Designing a minibinder against the ubiquinol-cytochrome c reductase iron-sulfur subunit of Azospira restricta

Target sequence: MASRQARTIAWQGRPVWILRRSDAELAALAADDGRVADPASLQSVQAPYARNPYRSLRPELFVAIGLCTHQGCVPARSGGHLLCSCHTAKYDLAGRVFSGGPAPRNLTIPAYRLADESRLVIGEDA

Starting minibinder, 70 residues: QSFRIILELNPDAENDDELSLRVIYEFDGRRFSIRGGQTPEEAAALNRAMEARDAREFRRILRRIARRNQ

The predicted pose of the binder on its target:
């Protein structure tokens, strides 16, 4: 279910999610470090500038490809996390996959840049 | 071929819990603009039209989204 703090848009054959994260949601990411399979995103796909604890250029603004890395189903928000119900893969709000499920990598972060304080460009590097 | 999506984020202090969004596509040598997000079904249909290079269908879907948002 879409929320007012999340949007889906079409891009190059894939859905792109844009999610505004609260300070509480950002603070909770560190607590998940011990529960996710690739906490530093070393085995995952993202632009180099998104390899950080928030996996984003701005902590409050999360941009990701909205496809589960297992088989490409579309995850949904559930219980403060992201859940792919096709084969039960769970991700935190930085798209980091929880251990023990079938998805091999964190959600993909596309190339994007901030054109200014209110504009993002998807598909171009910073 | 590179696609560009320019997203305008306009957080309003009176609507601070809402992500306000305008999406601008540059596709087939033209710019298209819609406000708000897309349903998953709409996004999938737009993606199929982009992959097929079907500019007529892409415009048709965008016009439908624009009417829904009126």
């Amino acid at each position: 279910m879409a929320s007012r703090q999340a949007r889906t848009i079409a891009w190059q054959g894939r859905p792109v999610w844009i999610l505004r994260r609260s300070d509480a949601e950002l603070a909770a990411l560190a607590a998940d470090d011990g529960r996710v399979a690739d906490p530093a995103s070393l085995q995952s796909v993202q632009a180099p500038y998104a390899r950080n604890p928030y996996r984003s250029l701005r902590p409050e603004l999360f941009v990701a490809i909205g496809l589960c890395t297992h088989q490409g189903c579309v995850p949904a928000r559930s219980g403060g996390h992201l859940l792919c119900s096709c084969h039960t893969a769970k991700y935190d709000l930085a798209g980091r996959v929880f251990s023990g499920g079938p998805a091999p990598r964190n959600l993909t972060i596309p190339a994007y840049r901030l054109a200014d304080e209110s504009r993002l460009v998807i598909g171009e590097d910073a | 071929q590179s696609f560009r999506i320019i997203l305008e984020l306009n957080p309003d202090a009176e609507n601070d819990d809402e992500l306000s969004l305008r999406v601008i596509y540059e596709f087939d040598g033209r710019r298209f603009s819609i406000r708000g997000g897309q349903t998953p079904e709409e996004a999938a249909a737009l993606n199929r039209a982009m992959e097929a290079r079907d500019a007529r269908e892409f415009r048709r879907i965008l016009r439908r989204i624009a009417r829904r948002n009126q």

The site centred on two stretches of target strand, Ala6 to Trp11 and Arg119 to Ile122, along with their neighbouring loops. It offered exposed backbone, a hydrophobic patch around Ile9, Ile18 and Ile122, and several arginines. The binder laid its first strand along target Ser118 to Ile122, while its second strand, first helix and nearby loops covered target Arg7 to Arg14.

All structures and effects on binding here were computed predictions, and none was measured. Each change was made to the binder, and each variant was built on and compared with the incumbent, meaning the best design up to that point.

1. The change p.Asn47Asp put an acid in place of an amide in the first helix. Asn47 had rested against target Ala10, Gly13 and Arg14 and hydrogen bonded to the backbone of Trp11, Gly13 and Arg14. According to the prediction, this variant bound far worse than the starting design, which remained the incumbent. No reliable pose emerged. Aspartate lacks the amide's hydrogen bond donor, so it probably could not satisfy the target's backbone carbonyls.

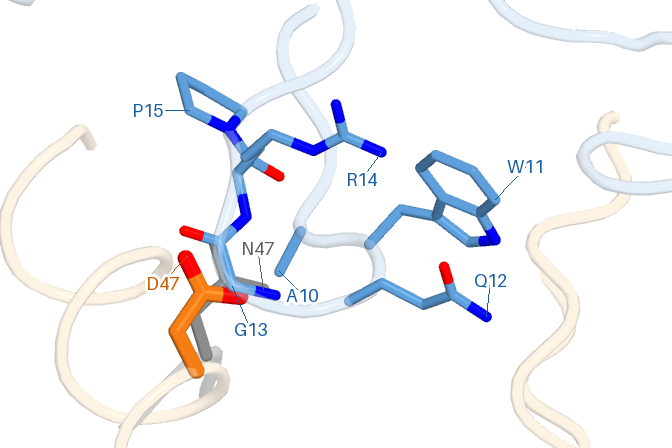
The p.Asn47Asp variant laid onto the earlier pose, with the old side chain gray, the new one orange and target Ala10 to Pro15 blue. The close-ups each come from a single predicted structure, whose polar contacts are dashed; the text counts only contacts that most of the models share.

2. With p.Gly37Asp, an acidic side chain was added to a loop where glycine had only grazed target Arg7 and Thr8. This form was predicted to grip the target less tightly and was set aside. Asp37 lay against target Arg7, but binder Tyr25 no longer packed against target Ala10. An acid beside an arginine looks attractive, yet the loop may have needed glycine's small size or backbone freedom more.

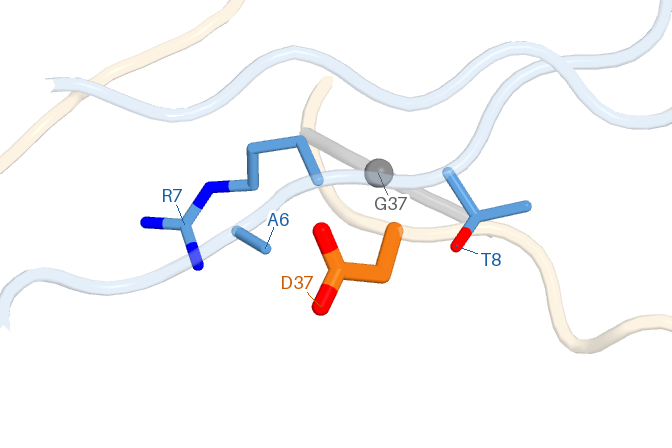
The p.Gly37Asp change beside target Ala6, Arg7 and Thr8.

3. In the first strand, p.Glu8Gln neutralized a glutamate that had leaned on target Arg119 and formed a salt bridge with it. Under this change, predicted binding was essentially unaffected, and the incumbent stayed. Gln8 gave up those contacts and only brushed target Ser118. The salt bridge apparently contributed little, as is common when water competes for both charges.

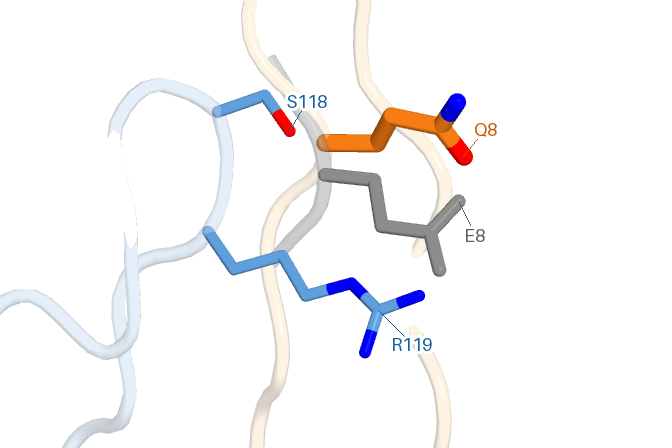
The p.Glu8Gln change with target Ser118 and Arg119.

4. The change p.Gln38Glu introduced a charge into a loop. Gln38 had paired backbone to backbone with target Thr8, touched Ile9 and hydrogen bonded to the backbone of Ala10. The prediction had this variant binding far worse than the incumbent, so it was dropped. It could not be placed on the target with confidence. As at binder position 47, the likely cause was the loss of an amide donor facing target backbone, along with the cost of burying a charge.

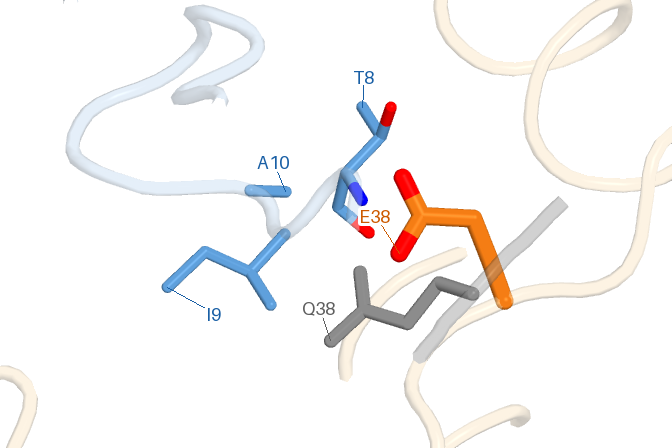
The p.Gln38Glu change near target Thr8, Ile9 and Ala10.

5. In the first helix, p.Pro40Gln replaced a proline that had made no lasting contact with the target. This form was predicted to grip more tightly and became the incumbent. Gln40 reached target Val74, extending the interface to another loop. That contact may explain the gain, although removing proline's backbone constraint could also have helped.

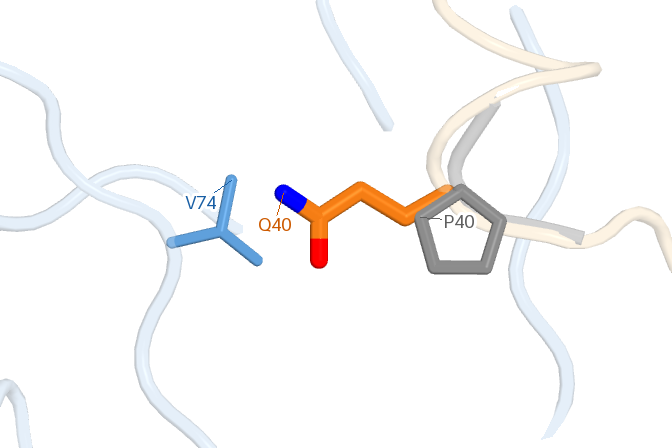
The p.Pro40Gln change with target Val74.

6. In the second strand, p.Leu21Met exchanged a leucine lying against target Arg7 for a longer, unbranched residue. Under this change, modelled binding was worse, and leucine stayed. Met21 still touched target Arg7, but backbone hydrogen bonds from binder Phe3 to target Trp11 and from binder Asp17 to target Gln5 disappeared. The more flexible methionine may have supported the surrounding interface less firmly.

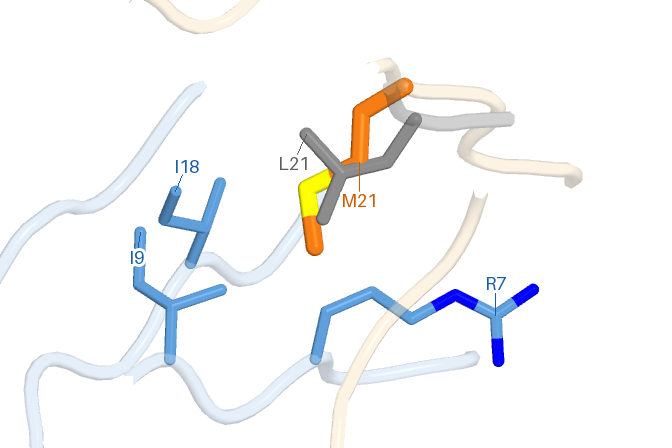
The p.Leu21Met change among target Arg7, Ile9 and Ile18.

7. The change p.Glu18Trp placed a large aromatic in a loop where glutamate had touched target Arg4 and formed a salt bridge with target Arg7. According to the prediction, the variant bound worse than the incumbent, and it was not kept. Trp18 lay instead against target Leu19, Arg20 and Leu61, while binder Asp17 and Leu19 lost backbone hydrogen bonds to the target. The new packing probably did not repay the loss of those polar anchors.

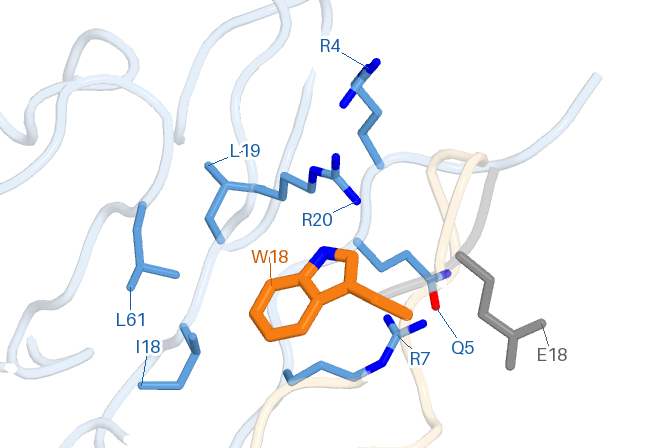
The p.Glu18Trp change with target Arg4, Arg7, Leu19, Arg20 and Leu61.

8. Near the binder's amino terminus, p.Ser2Thr added a methyl group to a residue that had only skimmed target Gln12. This form was predicted to grip about as tightly as the incumbent, which stayed in place. Thr2 made no persistent target contact, suggesting that the position lay too far out for so small a change to matter.

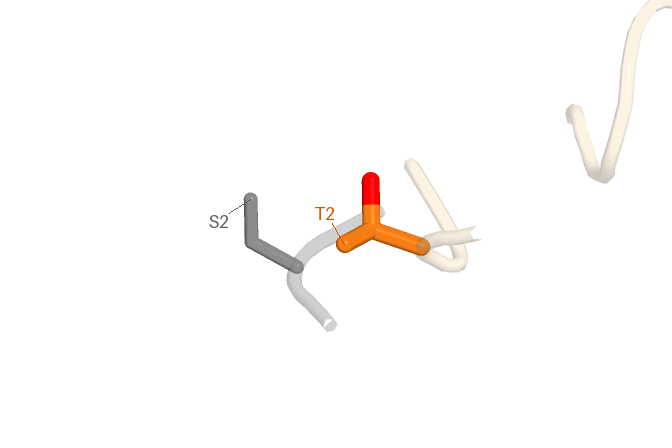
The p.Ser2Thr change, with the old binder laid onto the new pose and no target residue near enough to draw.

9. The change p.Arg4Met removed a positive charge from the binder. Its arginine had sat near the like charge of target Arg113, but had also touched target Val121 and formed a salt bridge with Glu124. Under this change, computed binding was worse, so arginine stayed. Met4 kept only the Val121 contact, and binder Phe3 lost its backbone hydrogen bond to target Trp11. The pairing with target Glu124 may have outweighed any repulsion.

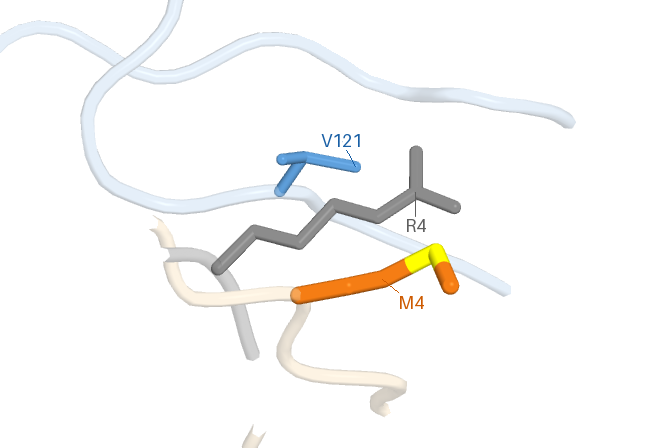
The p.Arg4Met change beside target Val121, with the old binder laid onto the new pose.

10. The change p.Asn47Asp was tried again, now alongside Gln40. Asn47 had still been hydrogen bonded to the backbone of target Trp11, Gly13 and Arg14. According to the prediction, the variant bound far worse than the incumbent, and it was discarded. Again there was no trustworthy pose, which suggested that the gain at binder position 40 could not make up for losing this amide.

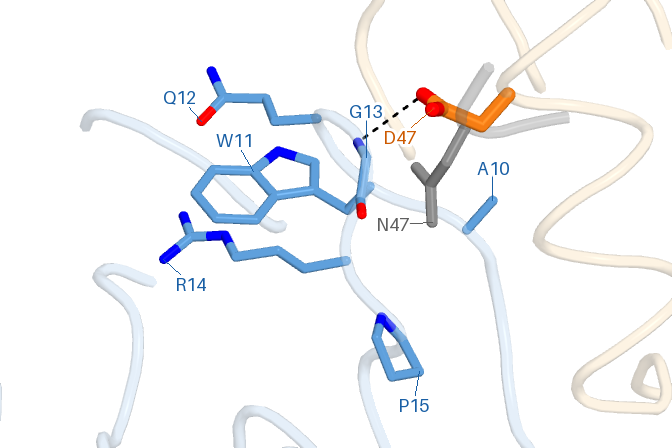
The p.Asn47Asp change beside target Ala10 to Pro15.

11. In the first strand, p.Ile5Val trimmed one carbon from a residue that had nestled among target Ile9, Trp11 and Ile122 and paired with the backbone of Ile122. This form was predicted to hold the target more tightly and became the incumbent, with Gln40 retained. Val5 kept everything except the Ile9 contact. The contacts alone did not explain the gain, though a smaller beta-branched residue may have let the strands settle together more easily.

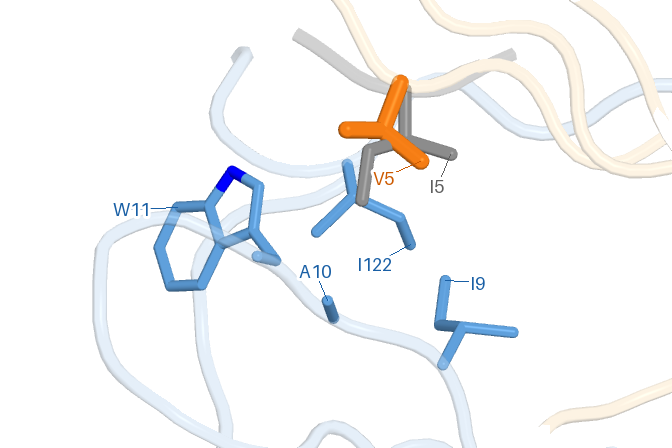
The p.Ile5Val change among target Ile9, Ala10, Trp11 and Ile122.

12. The change p.Ala43Ile enlarged a helix residue that had touched only target Ala10. Predicted binding was about the same under this change, and alanine stayed. Ile43 reached target Thr8, Ile9, Ala10 and Pro15. Elsewhere, binder Val5 regained target Ile9, while binder Leu7 lost target Ile9 and Ile122. The extra bulk seemed to redistribute the packing without a net benefit.

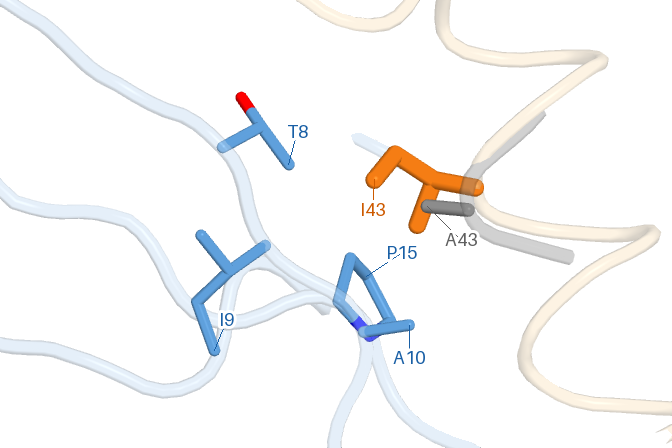
The p.Ala43Ile change with target Thr8, Ile9, Ala10 and Pro15.

13. With p.Leu21Ile, the branch point moved closer to the backbone in the second-strand residue that had rested on target Arg7. According to the prediction, this variant bound better than the incumbent, so Ile21 was carried forward with Val5 and Gln40. It still touched target Arg7, while binder Leu9 gained contact with target Ser118 and binder Glu8 lost its salt bridge. Isoleucine's rigidity and preference for strands could explain why it outdid leucine where methionine had fallen short.

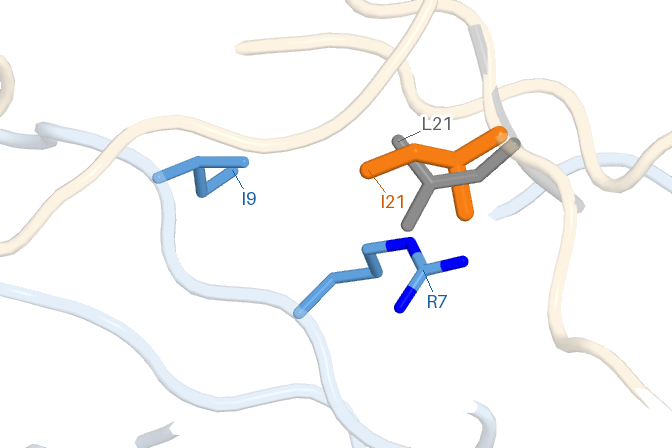
The p.Leu21Ile change beside target Arg7 and Ile9.

14. The change p.Gly37Asp returned on this new background, where glycine again had only slight contact with target Arg7 and Thr8. This form was predicted to grip far less tightly and was rejected. Asp37 met target Arg7 and hydrogen bonded to the backbone of Thr8, but binder Phe3 lost its bond to target Trp11, and binder Asp17 its salt bridge to target Arg4. Accommodating a side chain here probably shifted the binder at the expense of distant contacts.

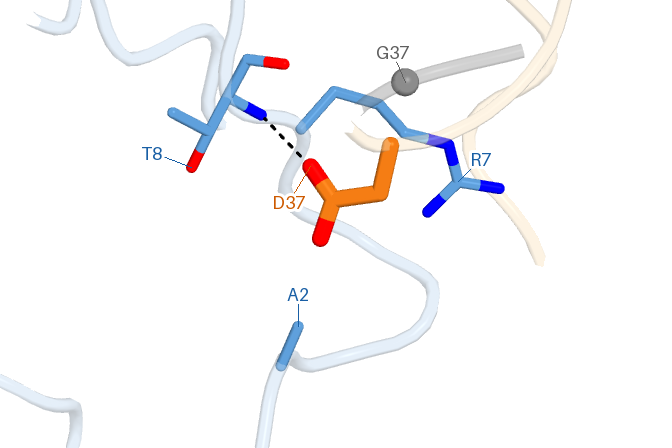
The p.Gly37Asp change with target Ala2, Arg7 and Thr8.

15. The change p.Ala43Ile was also repeated, now with Ile21 present, at the alanine that had sat against target Ala10. Under it, modelled binding was far worse, and the incumbent held. Ile43 touched the same target residues as in variant 12. Binder Phe3 now lay against target Trp11 but lost its hydrogen bond there and its contact with Gln12. The local contacts did not explain the different outcome, but the Ile21 design may have had less room to adjust.

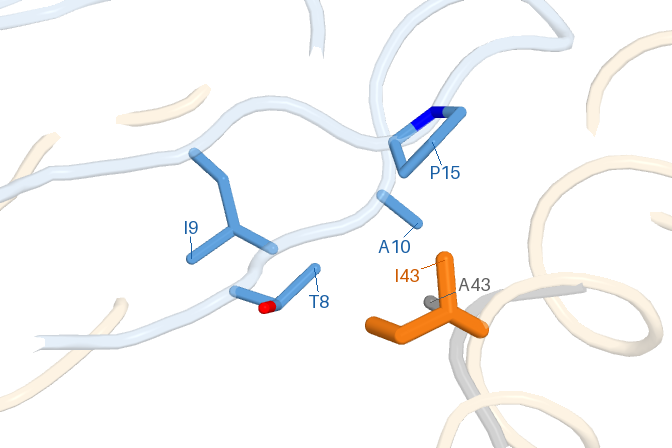
The p.Ala43Ile change near target Thr8, Ile9, Ala10 and Pro15.

16. With p.Gly37Arg, a long, positive side chain replaced the glycine that had lightly brushed target Arg7 and Thr8. The prediction had this variant binding far worse than the incumbent, and glycine stayed. Arg37 pressed against the like-charged target Arg7, and binder Phe3, Asp16 and Asp17 lost backbone hydrogen bonds to the target. Repulsion may have contributed, but since aspartate had also fared badly, a need for glycine's size or flexibility was the simpler reading.

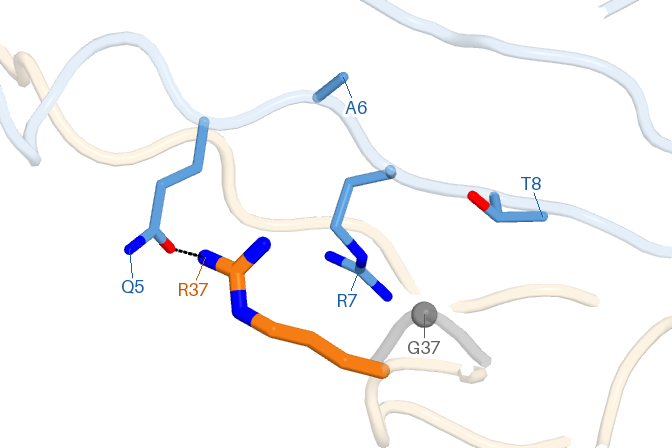
The p.Gly37Arg change beside target Gln5 to Thr8.

17. The change p.Leu19Tyr put an aromatic ring in a binder loop. The leucine had touched target Gln5, Arg7 and Ile18, with its backbone bonded to target Arg4 and Arg7. This form was predicted to grip less tightly and was not carried forward. Tyr19 kept the Arg7 bond and the Ile18 contact, but traded target Arg4 and Gln5 for Arg20 and Leu61. Much like tryptophan next door, the ring appeared to draw the loop away from its anchors.

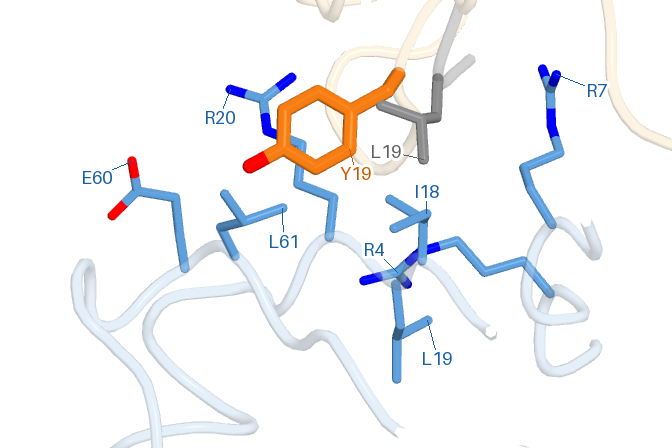
The p.Leu19Tyr change among target Arg4, Arg7, Ile18, Arg20 and Leu61.

18. With p.Gln38Asn, the amide was kept on a side chain one carbon shorter. Gln38 had touched target Ile9 and bonded to the backbone of Thr8 and Ala10. Under this change, predicted binding was far worse, so glutamine stayed. Asn38 retained the backbone pairing with target Thr8, but its side chain also bonded there, leaving Ile9 and Ala10. Together with variant 4, this suggested that the position needed both the amide and glutamine's reach.

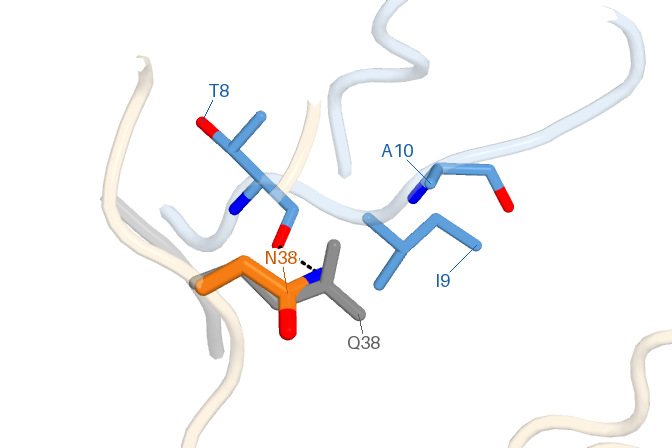
The p.Gln38Asn change with target Thr8, Ile9 and Ala10.

19. The change p.Asp17Ile made a loop residue hydrophobic. The aspartate had formed a salt bridge with target Arg4 and a backbone hydrogen bond to target Gln5. According to the prediction, this variant bound far worse than the incumbent, and it was dropped. Ile17 kept the backbone bond but lost the salt bridge, and binder Phe3, Arg4 and Leu9 each lost a target contact. The charge pair probably helped position the loop, although isoleucine may also have suited its shape poorly.

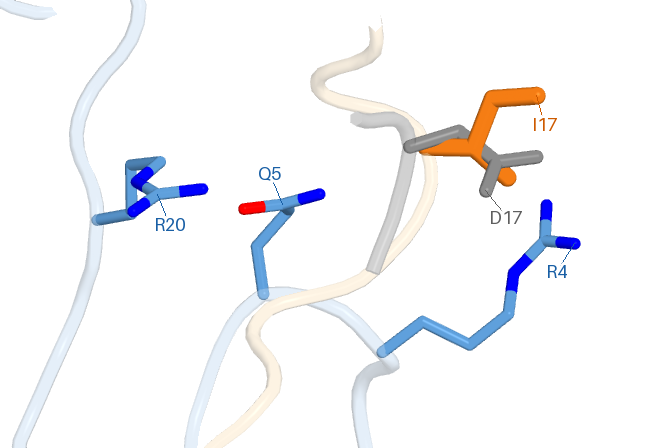
The p.Asp17Ile change beside target Arg4, Gln5 and Arg20.

The best design overall was variant 13, which carried p.Ile5Val, p.Leu21Ile and p.Pro40Gln. It was predicted to bind far better than the starting design, and its interface was modelled with confidence.

Final sequence: QSFRVILELNPDAENDDELSIRVIYEFDGRRFSIRGGQTQEEAAALNRAMEARDAREFRRILRRIARRNQ

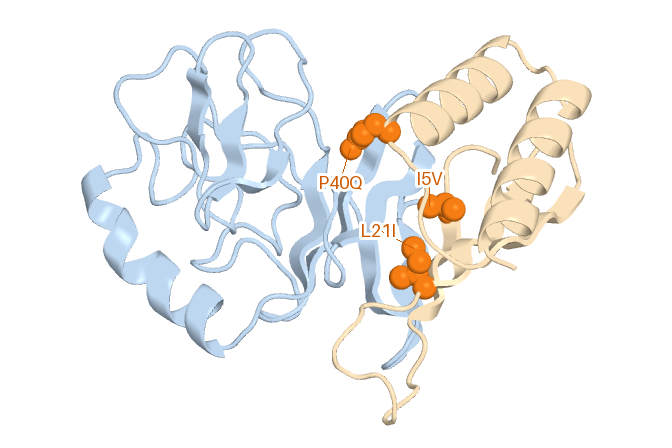
The whole final complex, with the target pale blue, the binder pale orange and the side chains that differ from the start as orange spheres.

For this target, the predictions favored a binder that satisfied exposed backbone and covered the hydrophobic patch with modestly sized side chains. Binder Val5, Leu7 and Leu9 paired with the backbone of target Ile122, Leu120 and Ser118. Binder Gln38 and Asn47 supplied neutral amides to the target backbone between Ala10 and Arg14, while binder Tyr25, Ala43, Leu46 and Met50 surrounded target Ala10. Valine was preferred at binder position 5, isoleucine at 21, and glutamine over proline at 40.

Charge appeared to matter selectively. The predictions favored acids at binder positions 17 and 18, facing target Arg4 and Arg7, and arginine over methionine at binder position 4, whereas the charge at position 8 was dispensable.

They argued against acids at binder positions 38 and 47, a shorter amide at 38, either charge in place of Gly37, and large aromatics at 18 or 19. Isoleucine at 43 was neutral at best. Several poorer variants gained local contacts while losing distant ones, often the bond from binder Phe3 to target Trp11, so a new contact was best judged by what happened across the whole modelled interface.